Engineer: The target is a DUF7574 domain-containing protein from an unclassified Akonivirus.

Target sequence: MDIKELLSEDLDWVEVIDVDLGGGYDWDEFHAWYSPSQRVFYYASDSGCSCNSFGMFFNTVSDFQVTTDRPTLMKAITEWFDQTYNKRPSELVEALHKINAFDVRKASETPDPRRYKNIVLYENE

Starting nanobody, numbered sequentially along the chain: QVQLQESGGGLVQAGGSLRLSCAASGRTDSDGAMGWFRQAPGKEREFVATILLINGVTYYTDSVKGRFTISRDNAKNTVYLQMNSLKPDDTAVYYCAATNDLSGRLSSESSYDYWGQGTQVTVSS

Predicted structure:
């Protein structure tokens, strides 16, 4: 899911995880991102049927949950998983691995213009 | 236990400015947040703005972006809401809200554990 298009904003959010445990006509999704400029994680979960989709109720940044640390994010997805209808434990394990392996230092490293003066700044955006 | 006291409300003409203050007494936690909600006559209380205590990141509802600024006093448990370019639609009772552990949505009343008694803001046309 492209969060910039969903929120109609120019966000710097980097995807951390995207999990859907739905089946058939149902969906049950947990999504998380990291903002390098703000140094916070954003996350949200929702569920529904073929009549709607994730993101229908997320129109602004304030509709999301936020945390500054991974343990809170891991607890959140574990609690969401505990309540899901289609429990697939391998998907939780994989998501926890992705959260644990997510490198906030690399996501937080913005090229310093003075350090990389000869690297092209993209102007056509 | 945290106690919140708002101040700074009043009557102002459209286009004017007001600054609300919220002083917190008691223990606050760096993992928490402080913010503002408002309730206009005949409407449900709605999210206005919040600030994370650990890193100062701010969030706003769309209707106040660019006009309102939330800030905190680094030395005190006090937050401010600077309200510029006020409109009659901003007329409401403004409530300060706080939590020591923000684990829900930024815009949800249920994410905040402590509430002030409110201060009236009236914007005349």
């Amino acid at each position: 899911m492209d969060i910039k298009e969903l929120l109609s904003e120019d966000l710097d959010w980097v995807e951390v995880i995207d999990v859907d445990l739905g089946g058939g006509y149902d969906w049950d999704e947990f999504h998380a991102w990291y903002s390098p400029s703000q140094r916070v994680f954003y996350y949200a979960s929702d569920s529904g049927c073929s009549c709607n989709s994730f993101g229908m109720f997320f129109n602004t940044v304030s509709d999301f949950q936020v945390t500054t640390d991974r343990p809170t994010l891991m607890k959140a997805i574990t609690e969401w998983f505990d309540q899901t209808y289609n429990k697939r434990p391998s998907e939780l394990v994989e998501a926890l691995h992705k959260i644990n392996a997510f490198d906030v230092r690399k996501a937080s490293e913005t090229p310093d213009p003075r350090r990389y003066k000869n690297i092209v700044l993209y102007e056509n955006e | 236990q945290v106690q919140l006291q708002e101040s700074g409300g009043g009557l102002v003409q459209a286009g004017g400015s007001l600054r609300l203050s919220c002083a917190a007494s008691g223990r606050t936690d760096s993992d928490g947040a402080m913010g503002w909600f408002r309730q206009a006559p005949g409407k449900e209380r709605e999210f206005v703005a919040t600030i994370l205590l650990i890193n100062g990141v701010t969030y706003y509802t769309d209707s106040v972006k660019g006009r309102f600024t939330i800030s905190r006093d680094n030395a005190k448990n006090t937050v401010y809401l600077q309200m510029n370019s006020l409109k009659p639609d901003d007329t409401a009772v403004y409530y300060c809200a706080a939590t020591n552990d923000l684990s829900g949505r930024l815009s949800s009343e249920s994410s905040y554990d402590y509430w002030g008694q409110g201060t009236q803001v009236t914007v005349s046309s």

Analyst: All structures and effects here are computed predictions, not measurements.

Engineer: L106M changes a CDR3 leucine that rests against target S62 and V66 and forms a backbone hydrogen bond with F64. Is the variant predicted to bind more tightly or more loosely than the starting design?

Analyst: More tightly, so it becomes the running best. M106 keeps those contacts and also reaches target Y42 and V61. Its longer, flexible side chain probably covers hydrophobic surface that branched leucine misses.

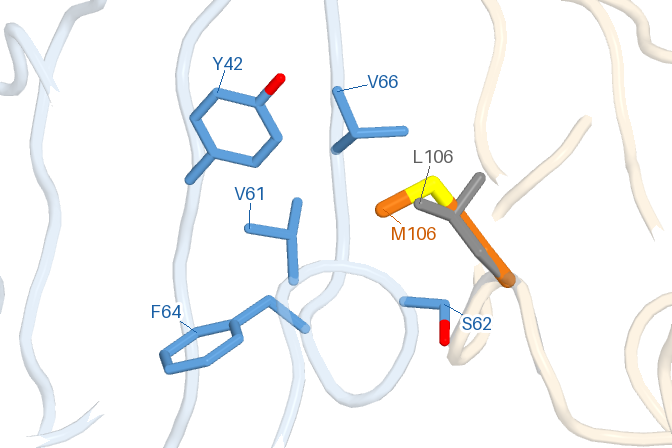
L106M (old side chain gray, new orange) is shown with target Y42, V61, S62, F64 and V66 (blue). Dashes in these pictures mark polar contacts in a single prediction; the text counts only contacts that most of the models share.

Engineer: In L52A/G104E, the CDR2 leucine lies against target V66, while the CDR3 glycine only grazes Q65. True or false: predicted binding is weaker than for the running best.

Analyst: True, much weaker, and the nanobody has no reliable placement. Alanine may give up hydrophobic contact, or glutamate may crowd the target's strand; the pair doesn't separate these effects.

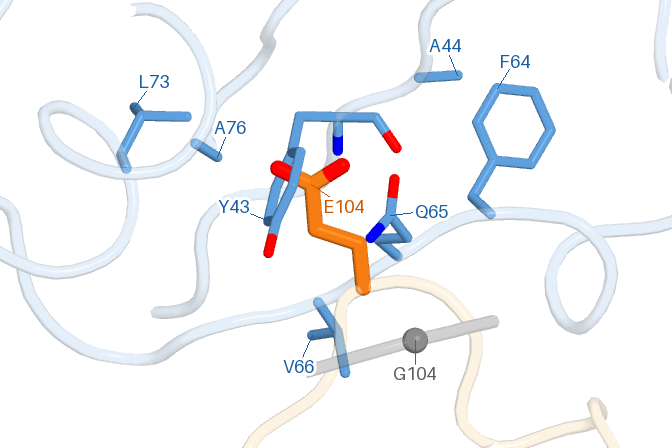
G104E is overlaid on the earlier pose, near target Y43, F64, Q65 and V66.

Engineer: Y59I replaces a CDR2 tyrosine that hydrogen-bonds to target Y42 and packs against Y42 and V61. Does it damage predicted binding?

Analyst: It does, severely, leaving the binding geometry uncertain. Isoleucine is hydrophobic, but lacks the ring and hydroxyl that seem to suit target Y42.

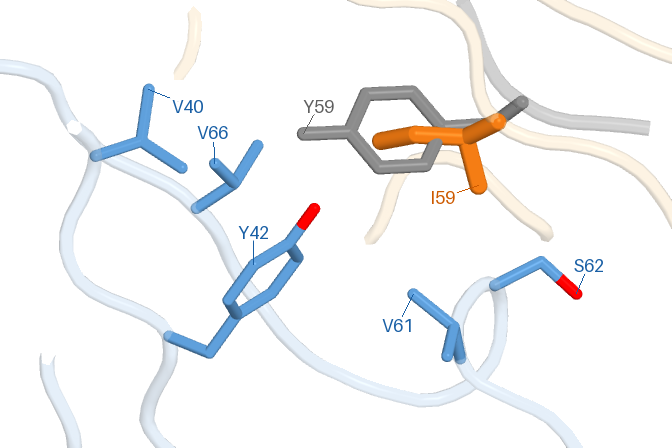
Y59I is shown with target Y42 and V61.

Engineer: L52E alters only the leucine touching target V66. Is the modelled binding tighter or looser?

Analyst: Far looser, with no dependable docking. A carboxylate is costly to bury beside valine, so losing the leucine's nonpolar contact is a plausible cause.

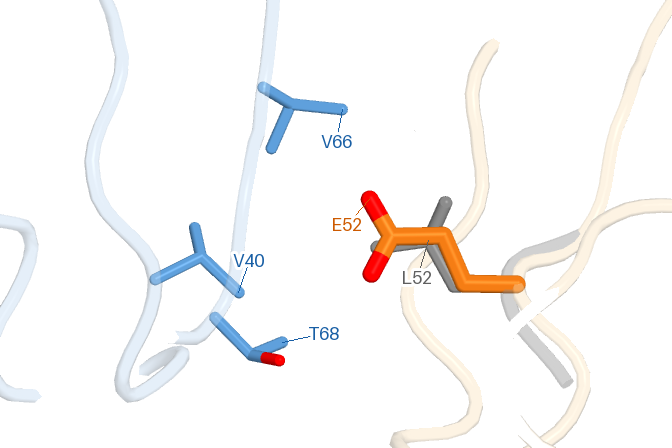
L52E is overlaid on the earlier pose, near target V40, V66 and T68.

Engineer: Y59A cuts the tyrosine contacting target Y42 and V61 down to a methyl group. True or false: expected affinity falls.

Analyst: True, it falls steeply, and the complex is poorly defined. Alanine presumably leaves a gap, and its side chain cannot hydrogen-bond.

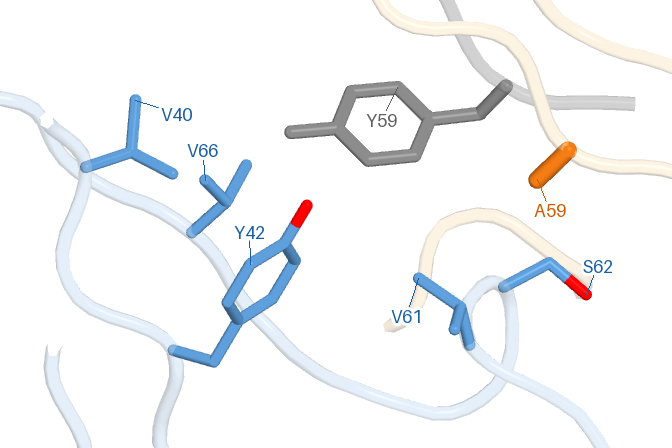
Y59A is shown with target V40, Y42 and V61.

Engineer: L52Y/N55V changes the leucine on target V66 and a CDR2 asparagine that, in the running best, only brushes Q38, V40 and T68. Does predicted binding suffer?

Analyst: It does, badly, and no trustworthy arrangement emerges. Tyrosine may be too bulky, though valine could share the blame. Smaller, charged and larger replacements all fare poorly at binder position 52, but only glutamate appears alone.

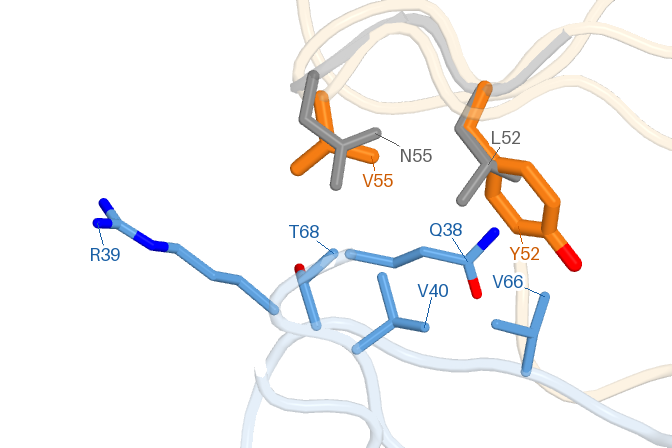
L52Y/N55V is overlaid on the earlier pose, near target Q38, V40, V66 and T68.

Engineer: N55Q lengthens that asparagine, with its faint contacts to target Q38, V40 and T68. Is it predicted to be a tighter or looser binder?

Analyst: Tighter, and it joins L106M in the running best. Q55 settles against target V40, probably helped by its extra methylene.

The wider interface shifts too. Binder D31 gains packing and a hydrogen bond with target T68, and the backbone of binder L102 bonds to T67. Meanwhile, binder F47 and L52 lose their packing on target S62 and V66, and binder K65 loses its salt bridge with E9. The benefit may therefore come partly from reseating the nanobody.

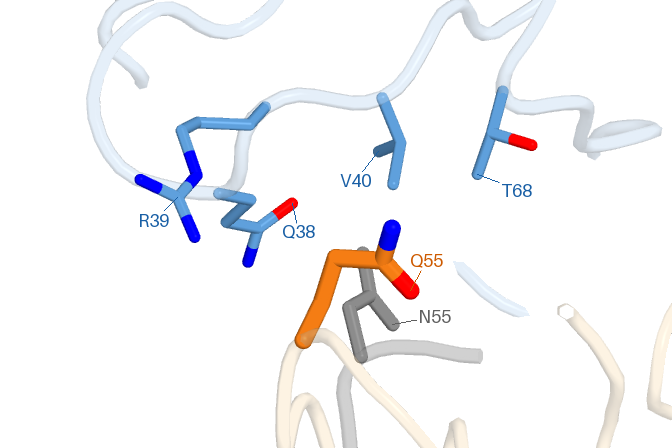
N55Q is shown with target Q38, R39, V40 and T68.

Engineer: Now Y59I is made in this new background, where the tyrosine still bonds to target Y42 and touches V61. True or false: modelled binding weakens.

Analyst: True, greatly, again without a credible placement. The reseated interface apparently depends on the tyrosine too.

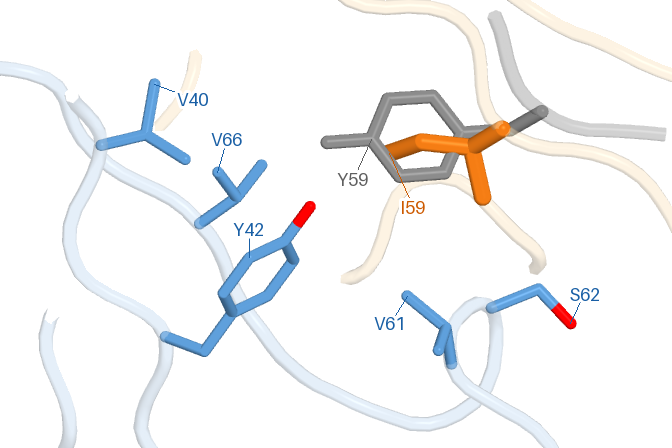
Y59I is shown in the newer background with target Y42, V61 and V66.

Engineer: Y59T puts a different hydroxyl-bearing residue in place of the tyrosine on target Y42 and V61. Does that harm predicted binding?

Analyst: It does, heavily, and the docking is unresolved. Threonine's hydroxyl sits close to the backbone and probably cannot reach target Y42, nor is there a ring to pack against it.

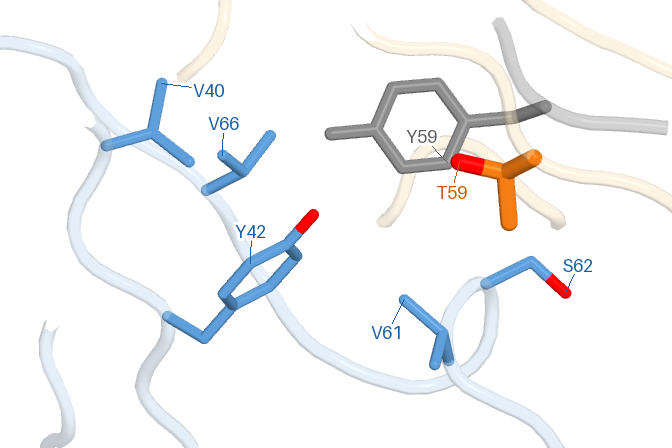
Y59T is shown with target Y42, V61 and S62.

Engineer: In D101T/G104L, the CDR3 aspartate skims target T72, and the glycine now forms a backbone-to-backbone hydrogen bond with V66. Is expected binding tighter or looser?

Analyst: Much looser, with no convincing bound arrangement. Glycine may let the loop lie close to the target's strand, where a side chain would interfere. That fits the G104E pair too, but neither variant isolates the glycine.

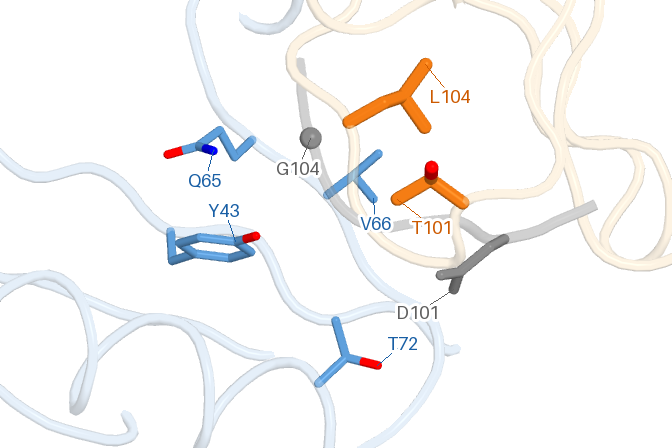
D101T/G104L is shown with target Y43, Q65, V66 and T72.

Engineer: S103E/S107G replaces two CDR3 serines. The backbone of S103 bonds to target Y43, and S107 bonds to the backbone of target S62. True or false: predicted affinity drops.

Analyst: True, by a wide margin. E103 lies against target T72 without the Y43 bond, G107 hardly meets S62, and binder R105 comes off F64. Lost hydrogen bonds and a floppier loop could explain it, though either substitution might dominate.

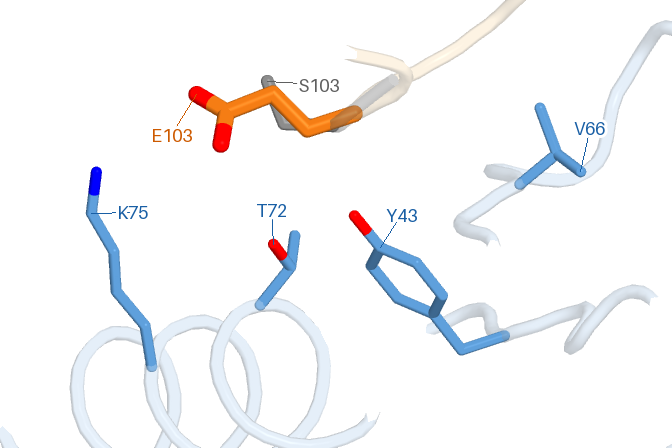
S103E is shown with target Y43, V66, T72 and K75.

Engineer: D101L/L102I changes the aspartate at the edge of target T72 and the leucine whose backbone bonds to T67. Does it damage modelled binding?

Analyst: It doesn't; predicted binding improves, and both substitutions carry forward. I102 keeps the T67 bond and packs along target V66, T67 and T68, while L101 still only skims T72. The backbone of binder G104 gains a bond to target Y43, although binder D31 leaves T68 and R105 leaves F64.

Isoleucine's branching near the backbone may suit an extended segment alongside the target's strand. Removing the aspartate's charge could also help, so the credit belongs to the pair.

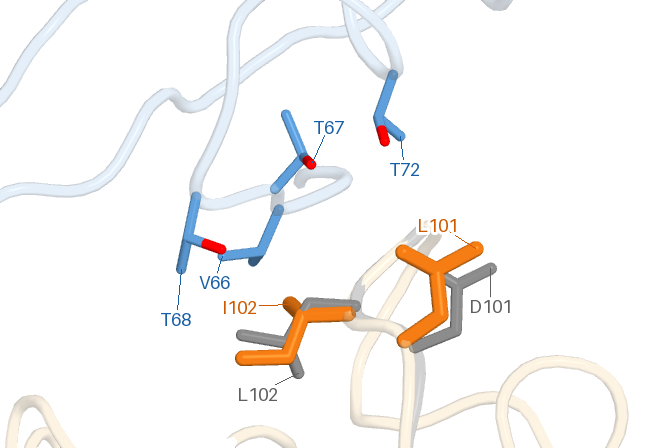
D101L/L102I is shown with target V66, T67, T68 and T72.

Engineer: R105Y replaces a CDR3 arginine that bonds to the backbone of target D63 and rests on D63 and Q65. Is predicted binding tighter or looser?

Analyst: Neither; it roughly matches the running best, which stays. Y105 covers target D63, F64 and Q65 but lacks the hydrogen bond. Binder M106 regains contact with target V66, while Q55 slips off V40. The gains and losses seem to cancel, and the positive charge looks dispensable.

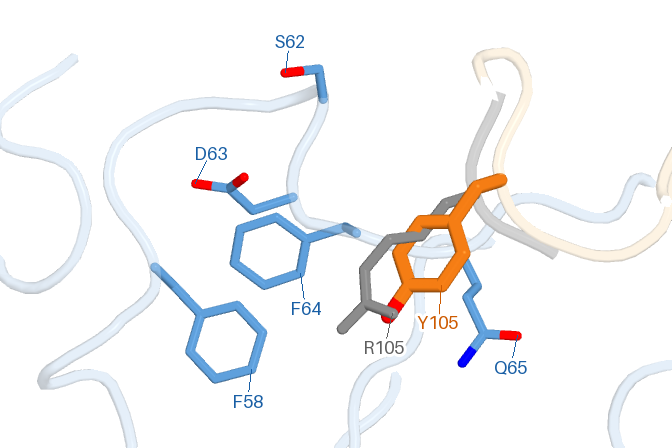
R105Y is shown with target D63, F64 and Q65.

Engineer: S103Q/R105Y changes that arginine on target D63 and Q65 along with the serine, now only lightly touching Y43, V66 and T72. True or false: expected binding is weaker than for the running best.

Analyst: False; it is about equal, and neither substitution is kept. Q103 forms a backbone hydrogen bond with target V66, and the other changes mirror R105Y alone. Glutamine thus appears tolerated here without adding much.

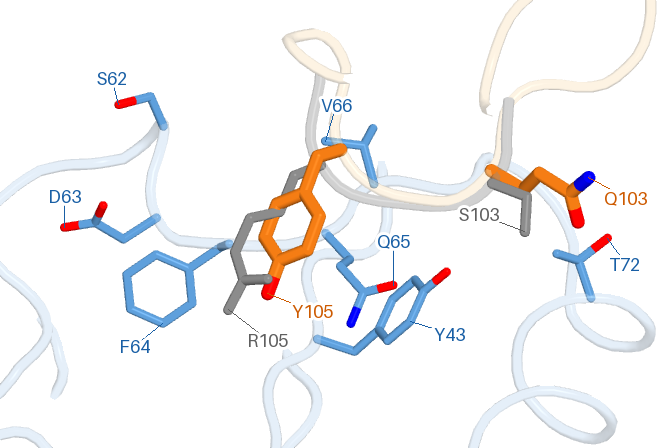
S103Q/R105Y is shown with target Y43, D63, F64, Q65 and V66.

Engineer: Y59L/I102Y replaces the tyrosine that bonds and packs with target Y42, and the isoleucine lying along V66, T67 and T68. Is predicted binding damaged?

Analyst: Yes, severely, and the nanobody's position becomes uncertain. Losing Y59 could be enough, given its other replacements, but a bulky ring at binder position 102 may also fit poorly.

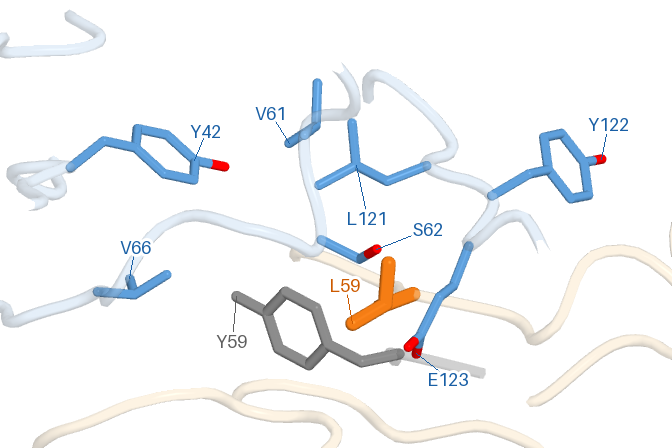
Y59L is shown with target Y42, V61, S62 and V66.

Engineer: Q55N/I102L restores two starting residues. The glutamine rests on target R39 and V40, and the isoleucine on V66, T67 and T68. Is modelled binding tighter or looser?

Analyst: Far looser. N55 bonds to the backbone of target Q38, and L102 scarcely reaches V66. Some early contacts return: binder F47 with target S62, L52 with V66, and S103 with Q65. However, binder G104 loses its bonds to Y43 and V66, and R105 leaves Q65.

The nanobody seems to slide back toward its original seating. L101 is still present, so it cannot sustain the improvement by itself.

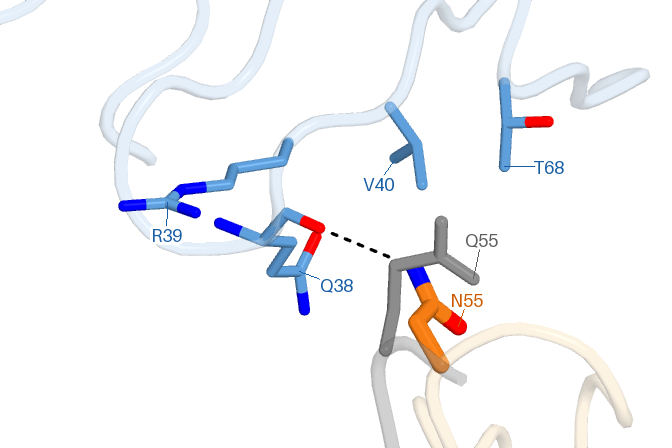
Q55N is shown with target Q38, R39, V40 and T68.

Engineer: Q55W puts a large aromatic residue where glutamine meets target R39 and V40. True or false: predicted binding weakens.

Analyst: True, substantially. W55 touches target R39 but not V40, and binder I102 loses contact with T68. The rigid ring may be unable to settle where a slender glutamine fits.

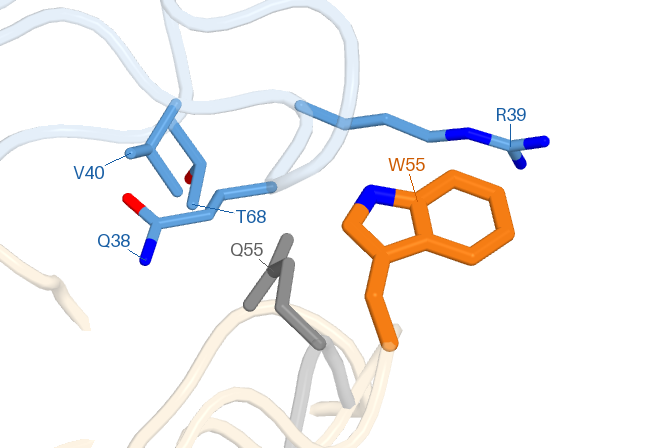
Q55W is shown with target Q38, R39, V40 and T68.

Engineer: Which design is best overall?

Analyst: N55Q/D101L/L102I/L106M, which has a confidently modelled interface and is predicted to bind far better than the start.

Its sequence: QVQLQESGGGLVQAGGSLRLSCAASGRTDSDGAMGWFRQAPGKEREFVATILLIQGVTYYTDSVKGRFTISRDNAKNTVYLQMNSLKPDDTAVYYCAATNLISGRMSSESSYDYWGQGTQVTVSS

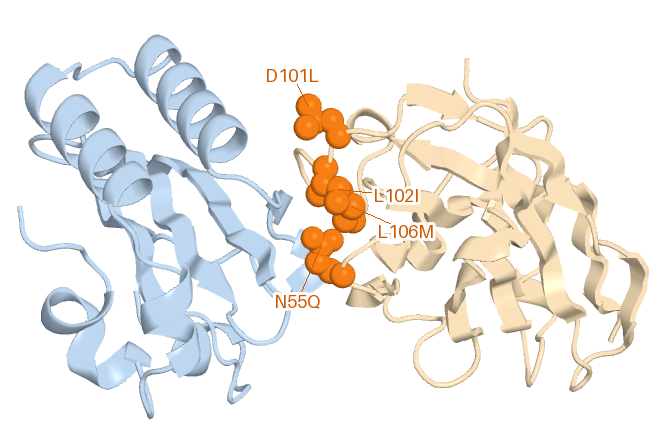
The final complex is shown with the target pale blue, the binder pale orange and the substituted side chains as orange spheres.

Engineer: What does this target want from a binder?

Analyst: The predictions favor a CDR3 lying close along target S62 to T68. Binder I102 supplies branched hydrophobic packing and a backbone bond to T67, G104 makes backbone bonds to Y43 and V66, and S107 bonds to S62. Binder position 105 accepts arginine or tyrosine over target D63 and Q65. Methionine is favored at 106, although its early packing does not persist in the final model.

In CDR2, the predictions favor tyrosine at 59 against target Y42 and glutamine at 55 against R39 and V40, with binder V57 resting on Q38. They argue against small or aliphatic replacements for Y59, tryptophan at 55, and glutamate at 52, at least while that position faces target V66. Replacing G104 or S107 also looks risky, though that evidence comes only from paired substitutions.